Client: A tyrosine stands on a loop at this site, with binder side chains gathered around it. It belongs to our target, a DUF3558 domain-containing protein from Mycobacteroides.

The target sequence is: MAYTAEEIRSWGVDPSKVEDTATRGLEYRGCVWTADGWAIEQGVINNPISDYLNTPVYPGSRAEKIGGLDGVVYQSPATGDSMCTAALPSQQATVHVIVSIYNEKRGRKAAPDLCAKAVEVATFVATKLPK

The starting minibinder, 77 residues long, is: MPDEIWTIEEIDELIETLSEELSPPFRFGLVQALKFAKRIVKYTPDEIDEEEMLAFQNAILEEIDFVVKAYKEKKAQ

Predicted complex (target, then binder):
Amino acid sequence: MAYTAEEIRSWGVDPSKVEDTATRGLEYRGCVWTADGWAIEQGVINNPISDYLNTPVYPGSRAEKIGGLDGVVYQSPATGDSMCTAALPSQQATVHVIVSIYNEKRGRKAAPDLCAKAVEVATFVATKLPK
Amino acid sequence: MPDEIWTIEEIDELIETLSEELSPPFRFGLVQALKFAKRIVKYTPDEIDEEEMLAFQNAILEEIDFVVKAYKEKKAQ
């Protein structure tokens, strides 16, 4: 999906500071945009959203209606409260919006509430998904 | 417990190994944690607290062990 610079800036990150998050050997494609010590990533992976609920792999995951879709909010044990994801179903795939703090001093001060921001951005992303 | 901060190459090798060993839902969270670690090393190398980073790296390794065990248990069903 393509977003305008104005849309990216409205999320609170710098549209000019973008990187491709695709990793060789992964079926995950997306972009990450950074701000001062924190970042928003949006990507798509080809597995159903049900894989992120009711599983010991994502023990704190919860179902949540996001933009009218049956989404999931989760954090992983290793990253704790430094990362939060809001995920959306899209056909047979899962769209992830990930908000993270990678610099605790500057990023923790600058960053919004991570889960709230992830849901906010995912709500916008839901309007762009194919129906 | 690792005694040195991982290099970019070491992190990429772990990601590759997980991608070869685990199906997408089992590896995705681990890969994101590793990418998070890579972002710290790449963008804030001069601001790393070594003790905190080593503890974070160890938490990732413990989570890998847990997820691999969960994956093997599911495959056995």

How do the two meet?

Consultant: The structures and binding outcomes we discuss are all computed, not measured. The binder's second helix lies across the target's strands and reaches that tyrosine, Tyr102. Its third helix rests against the target loops carrying Pro56 and Pro77 to Thr79.

Client: The first candidate takes the binder's Phe66 to Leu, in the third helix. What happens?

Consultant: The replacement is predicted to be tolerated, with no gain. Phe66 leans on the target's Pro56, whereas the smaller leucine finds no lasting partner, which suggests that the ring contributes little. The starting design remains the running best.

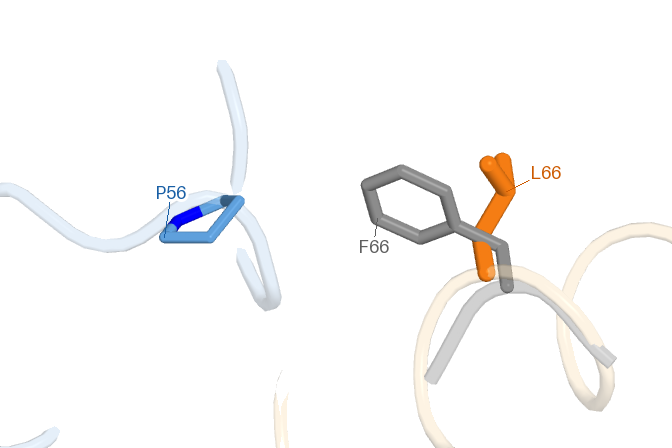
Phe66 to Leu beside the target's Pro56, with the old side chain in gray, the new one in orange and target residues in blue. The close-ups each come from a single predicted structure, whose polar contacts are dashed; some don't hold up in repeat predictions, and the text doesn't count them.

Client: What about Glu47 to Asp, in the loop after the binder's second helix?

Consultant: The modelled interaction is about the same, so Glu47 stays. The shorter acid keeps the hydrogen bond to the target's Asn103 and the salt bridge to its Arg106, and also nestles against Asn103. Elsewhere, the binder's Lys42 loses its salt bridge to the target's Glu19.

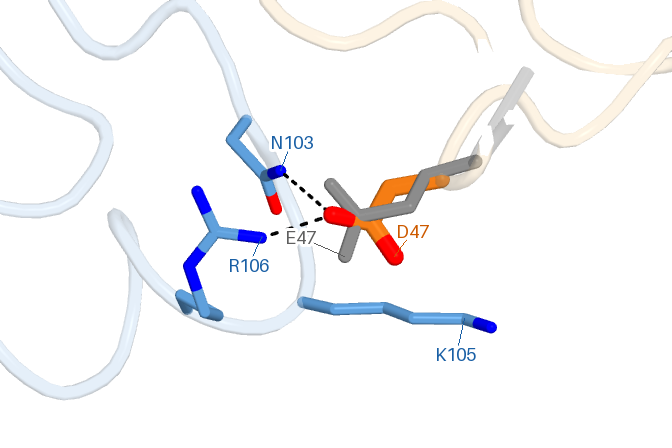
Glu47 to Asp, with the target's Asn103, Lys105 and Arg106.

Client: And Ala33 to Phe, in the second helix?

Consultant: That candidate is predicted to bind more weakly and is set aside. Alanine only grazes the target's Ala78 and Thr79, while phenylalanine presses against both and against Ser76. The binder's Tyr43 gains contact with the target's Tyr102, but its Glu63 parts from the target's Pro77. The ring may crowd this loop, so added contact need not mean a better fit.

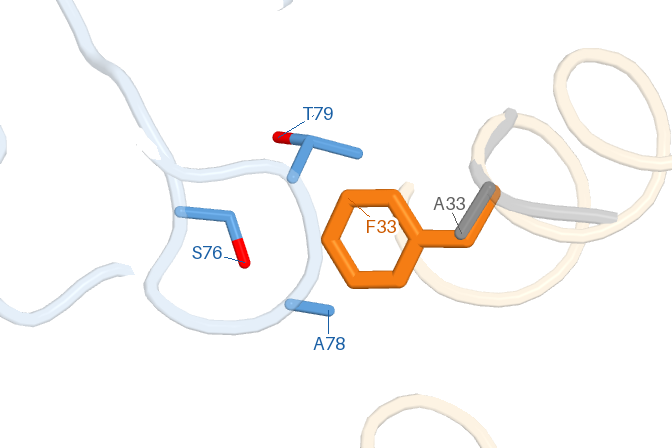
Ala33 to Phe, with the target's Ser76, Ala78 and Thr79.

Client: How does Gly29 to Val fare, in the same helix?

Consultant: The modelled interaction gets stronger, and this becomes the running best. Glycine offers only a backbone hydrogen bond to the target's Tyr58. Valine keeps that bond and adds nonpolar contact with Val57 and Tyr58, plausibly filling space that glycine leaves empty. Farther along, the binder's Gln32 gains a hydrogen bond to the target's Glu41, while its Phe36 and Tyr43 reach the target's Thr79 and Tyr102, respectively.

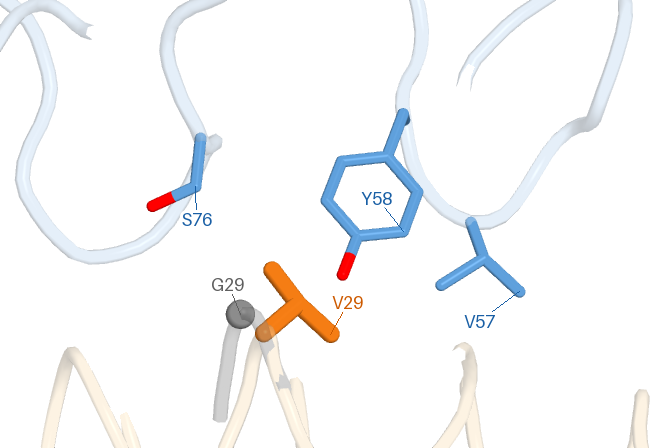
Gly29 to Val, with the target's Val57, Tyr58 and Ser76.

Client: With Val29 in place, what does Phe66 to Arg do?

Consultant: Predicted binding is essentially unchanged, and Phe66 is retained. Arginine trades the ring's contact with the target's Pro56 for a hydrogen bond to that residue's backbone, and lies against the target's Pro59. The binder's Glu63 also loses touch with the target's Pro77, so gains and losses may cancel.

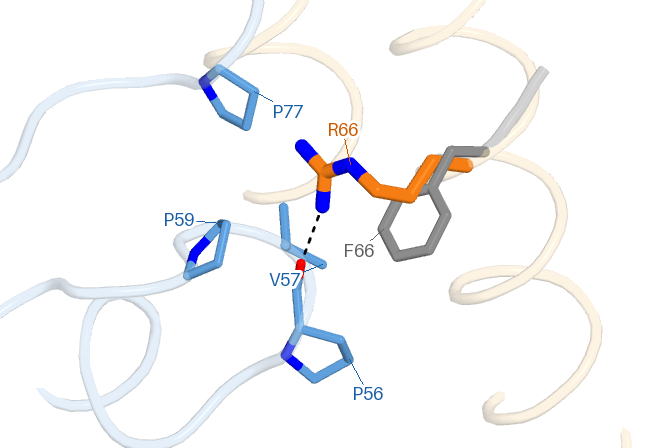
Phe66 to Arg, with the target's Pro56, Val57, Pro59 and Pro77.

Client: What about Phe26 to Ile, near the start of the second helix?

Consultant: It is disfavored by the calculation, so Phe26 stays. The ring rests on the target's Val57, which isoleucine scarcely reaches. The binder also loses the contact from its Pro24 to the target's Asn47, and the backbone hydrogen bond from its Val29 to the target's Tyr58. A shorter, branched side chain seems to seat this end of the helix less well.

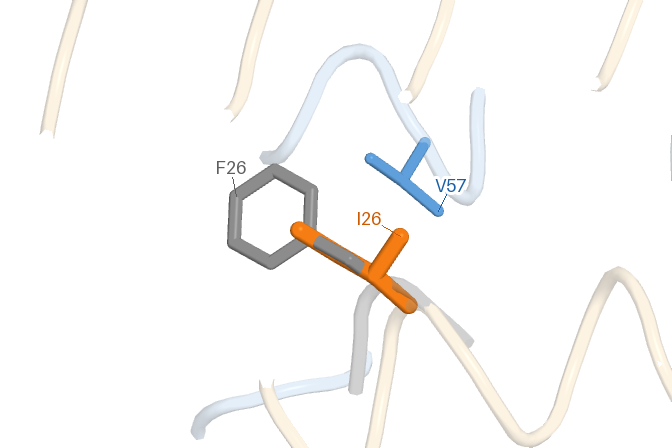
Phe26 to Ile, with the target's Val57.

Client: And Phe36 to Leu, farther along that helix?

Consultant: This candidate is predicted to bind more tightly and becomes the running best, carrying Val29 and Leu36. Phenylalanine touches the target's Thr79, Ser82, Met83, Ser100, Ile101 and Tyr102. Leucine keeps only Thr79, Met83 and Tyr102, while the binder's Ala59 comes to rest on the target's Ala78. Perhaps the smaller hydrophobic group fits more comfortably and lets the third helix settle, though the contacts alone do not establish that.

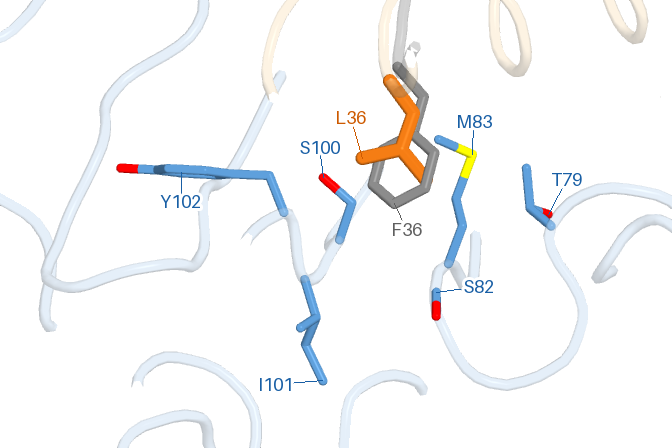
Phe36 to Leu, with the target's Thr79, Ser82, Met83, Ser100, Ile101 and Tyr102.

Client: How does Phe66 to Arg behave on this background?

Consultant: It again comes out level in the calculation and is not kept. Arginine bonds to the backbone of the target's Pro56 and now lies against both Pro59 and Pro77. Its long chain and polar tip appear to suit these loops about as well as the ring does.

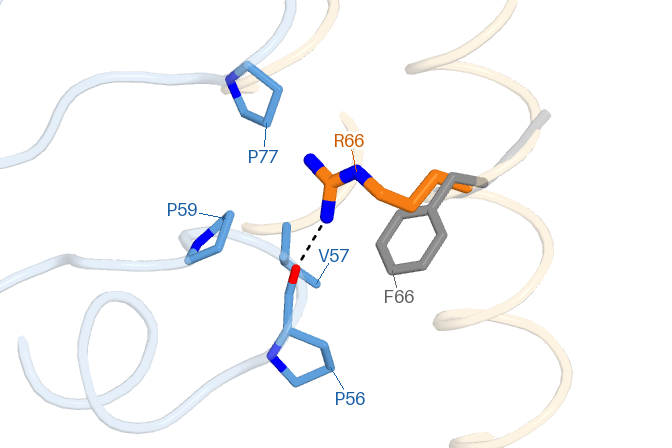
Phe66 to Arg, shown with target residues Pro56, Val57, Pro59 and Pro77.

Client: What comes of Ala70 to Leu, a turn along the third helix?

Consultant: The modelled interaction holds steady, leaving the running best as it is. Alanine just brushes the target's Val57, and leucine extends to its Pro56. Extra nonpolar contact at this edge apparently adds little.

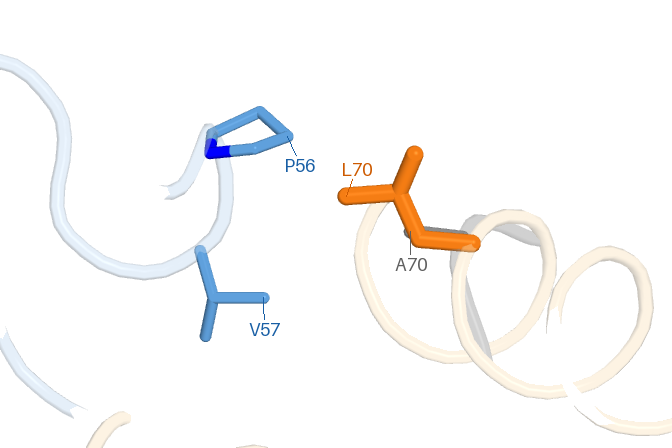
Ala70 to Leu, with the target's Pro56 and Val57.

Client: And Ser19 to Tyr, in the binder's first helix?

Consultant: The calculation has no real preference, so Ser19 stays. Serine skims the target's Thr23 and Arg24, while tyrosine lies against both and hydrogen bonds to Thr23. The target's Glu27 gains a contact with the binder's Pro24 and a salt bridge with the binder's Arg27. However, Arg27 leaves the target's Leu26, and the binder's Lys35 loses its bond to the backbone of the target's Thr21. This looks like an even exchange.

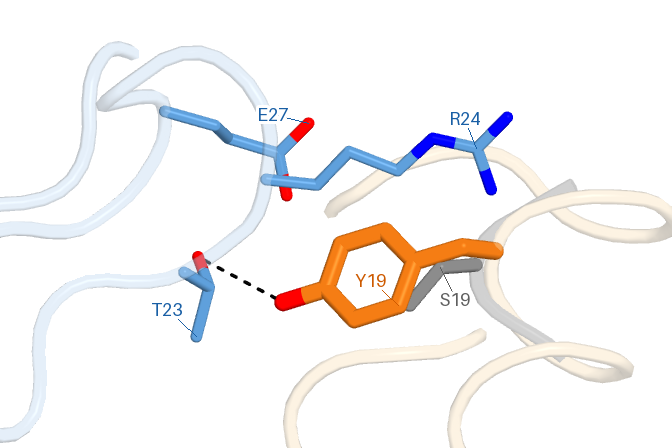
Ser19 to Tyr, with the target's Thr23, Arg24 and Glu27.

Client: What does the binder's Phe26 to Tyr give?

Consultant: It is predicted to be tolerated, without an advantage, and is not carried forward. Tyrosine sits on the target's Val57 as phenylalanine does. Taken with the isoleucine result, this suggests that the aromatic ring's reach or shape matters, while the hydroxyl makes little difference.

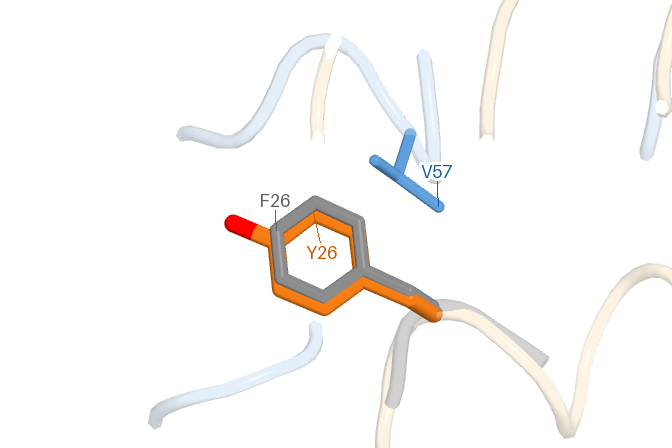
Phe26 to Tyr, with the target's Val57.

Client: How about Glu63 to Ser, in the third helix?

Consultant: Predicted binding stays about level, and Glu63 remains. Glutamate lies along the target's Pro77 and Ala78 and hydrogen bonds to the Ala78 backbone, whereas serine hardly reaches Ala78. The binder's Ala59 loses its contact there too, but its Phe28 and Val29 pick up the target's Tyr52 and Val57, respectively, which may compensate.

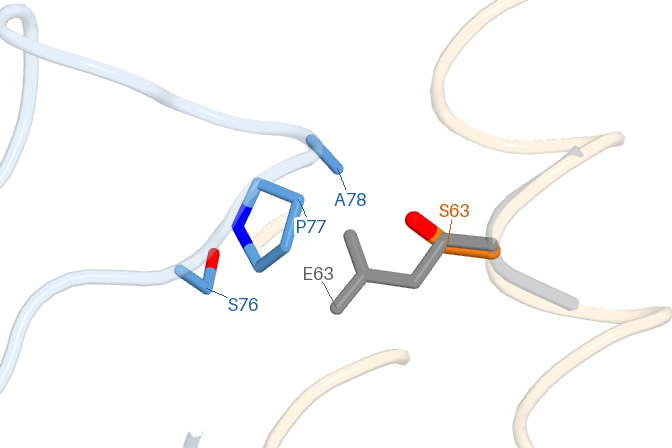
Glu63 to Ser, with the target's Ser76, Pro77 and Ala78.

Client: And the binder's Arg27 to Ala, in the second helix?

Consultant: That replacement is predicted to be advantageous, and it joins Val29 and Leu36 in the running best. Arginine hydrogen bonds to the backbone of the target's Gly25 and touches Leu26; alanine keeps only the Leu26 contact. The binder's Ser19, Phe28 and Tyr43 gain contacts with the target's Gly25, Leu26 and Thr34, respectively, although its Lys35 loses a hydrogen bond to the target's Thr21. Removing a long, flexible side chain may let its neighbors approach the target loop more closely.

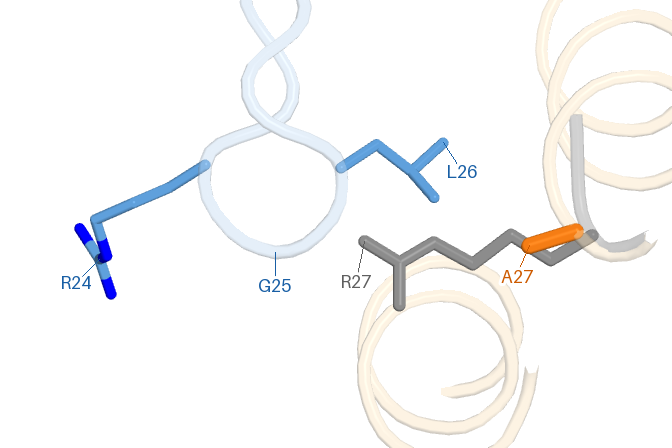
Arg27 to Ala, with the target's Arg24, Gly25 and Leu26.

Client: What happens with Glu63 to Phe?

Consultant: The modelled interaction is neither clearly stronger nor weaker, so glutamate stays. The ring still covers the target's Pro77 and Ala78 but cannot make the hydrogen bond, and the binder's Phe56 and Ala59 both lose contact with Ala78. With serine also tolerated, this position looks permissive.

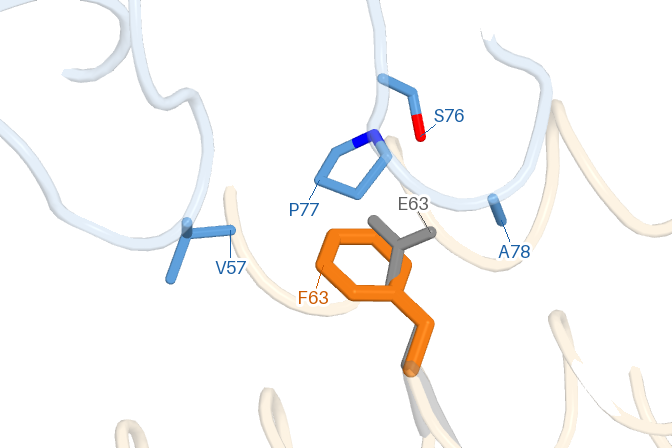
Glu63 to Phe, with the target's Val57, Ser76, Pro77 and Ala78.

Client: And Ala70 to Ser?

Consultant: It is neutral in the calculation and is not adopted. Both small side chains make only glancing contact with the target's Val57, and the added hydroxyl finds no bonding partner on the target.

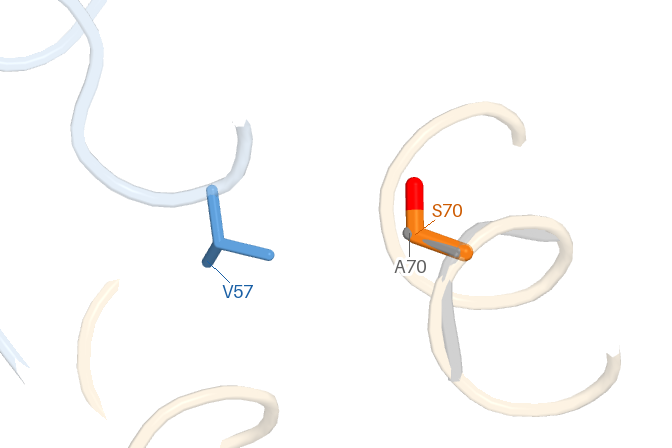
Ala70 to Ser, with the target's Val57.

Client: What about Lys42 to His, near the end of the second helix?

Consultant: This candidate is predicted to bind about as well as the running best, which keeps Lys42. Lysine forms a salt bridge with the target's Glu19, while the shorter, usually uncharged histidine scarcely meets it. That bridge seems dispensable, perhaps because water competes for the charges.

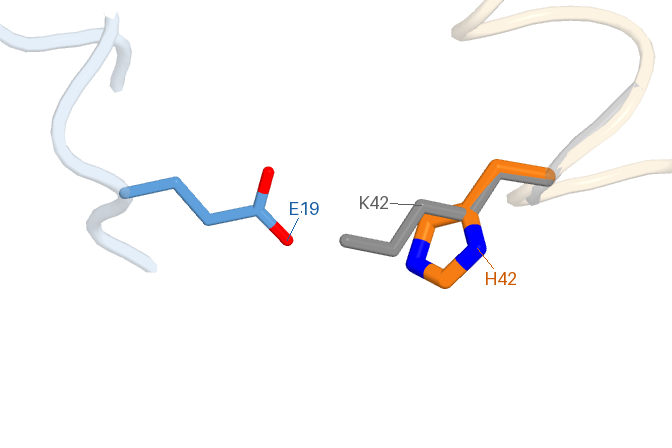
Lys42 to His, with the target's Glu19.

Client: Which candidate ranks highest overall?

Consultant: The one combining Arg27 to Ala, Gly29 to Val and Phe36 to Leu. The calculation favors it over the start by a wide margin, and its interface is predicted with confidence.

Its sequence is: MPDEIWTIEEIDELIETLSEELSPPFAFVLVQALKLAKRIVKYTPDEIDEEEMLAFQNAILEEIDFVVKAYKEKKAQ

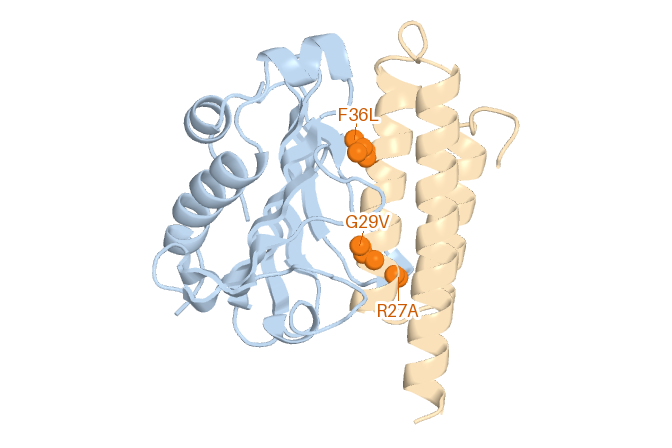
The whole final complex, with the target in pale blue, the binder in pale orange and the side chains that differ from the start as orange spheres.

Client: So what does this target want from a binder?

Consultant: The predictions favor an interface carried by the second helix, with nonpolar side chains of well-matched size. That means an aromatic ring at binder position 26 against the target's Val57, alanine at 27 beside its Leu26, valine at 29 against its Val57 and Tyr58, and leucine at 36 among its Thr79, Met83 and Tyr102.

Around these, the binder's Phe28 meets the target's Tyr28, Ile45 and His96, and its Gln32, Lys35 and Arg39 make polar bonds with the target's Glu41, though no replacement tests their importance. Either acid serves at binder position 47, facing the target's Asn103 and Arg106. Binder positions 19, 42, 63, 66 and 70 accept the alternatives tried without predicted benefit.

The calculation argues against a bulky ring at binder position 33 and isoleucine at 26, and it ranks glycine at 29, phenylalanine at 36 and arginine at 27 below their replacements. On this target, predicted binding appears to depend more on how each side chain fits than on how much it touches.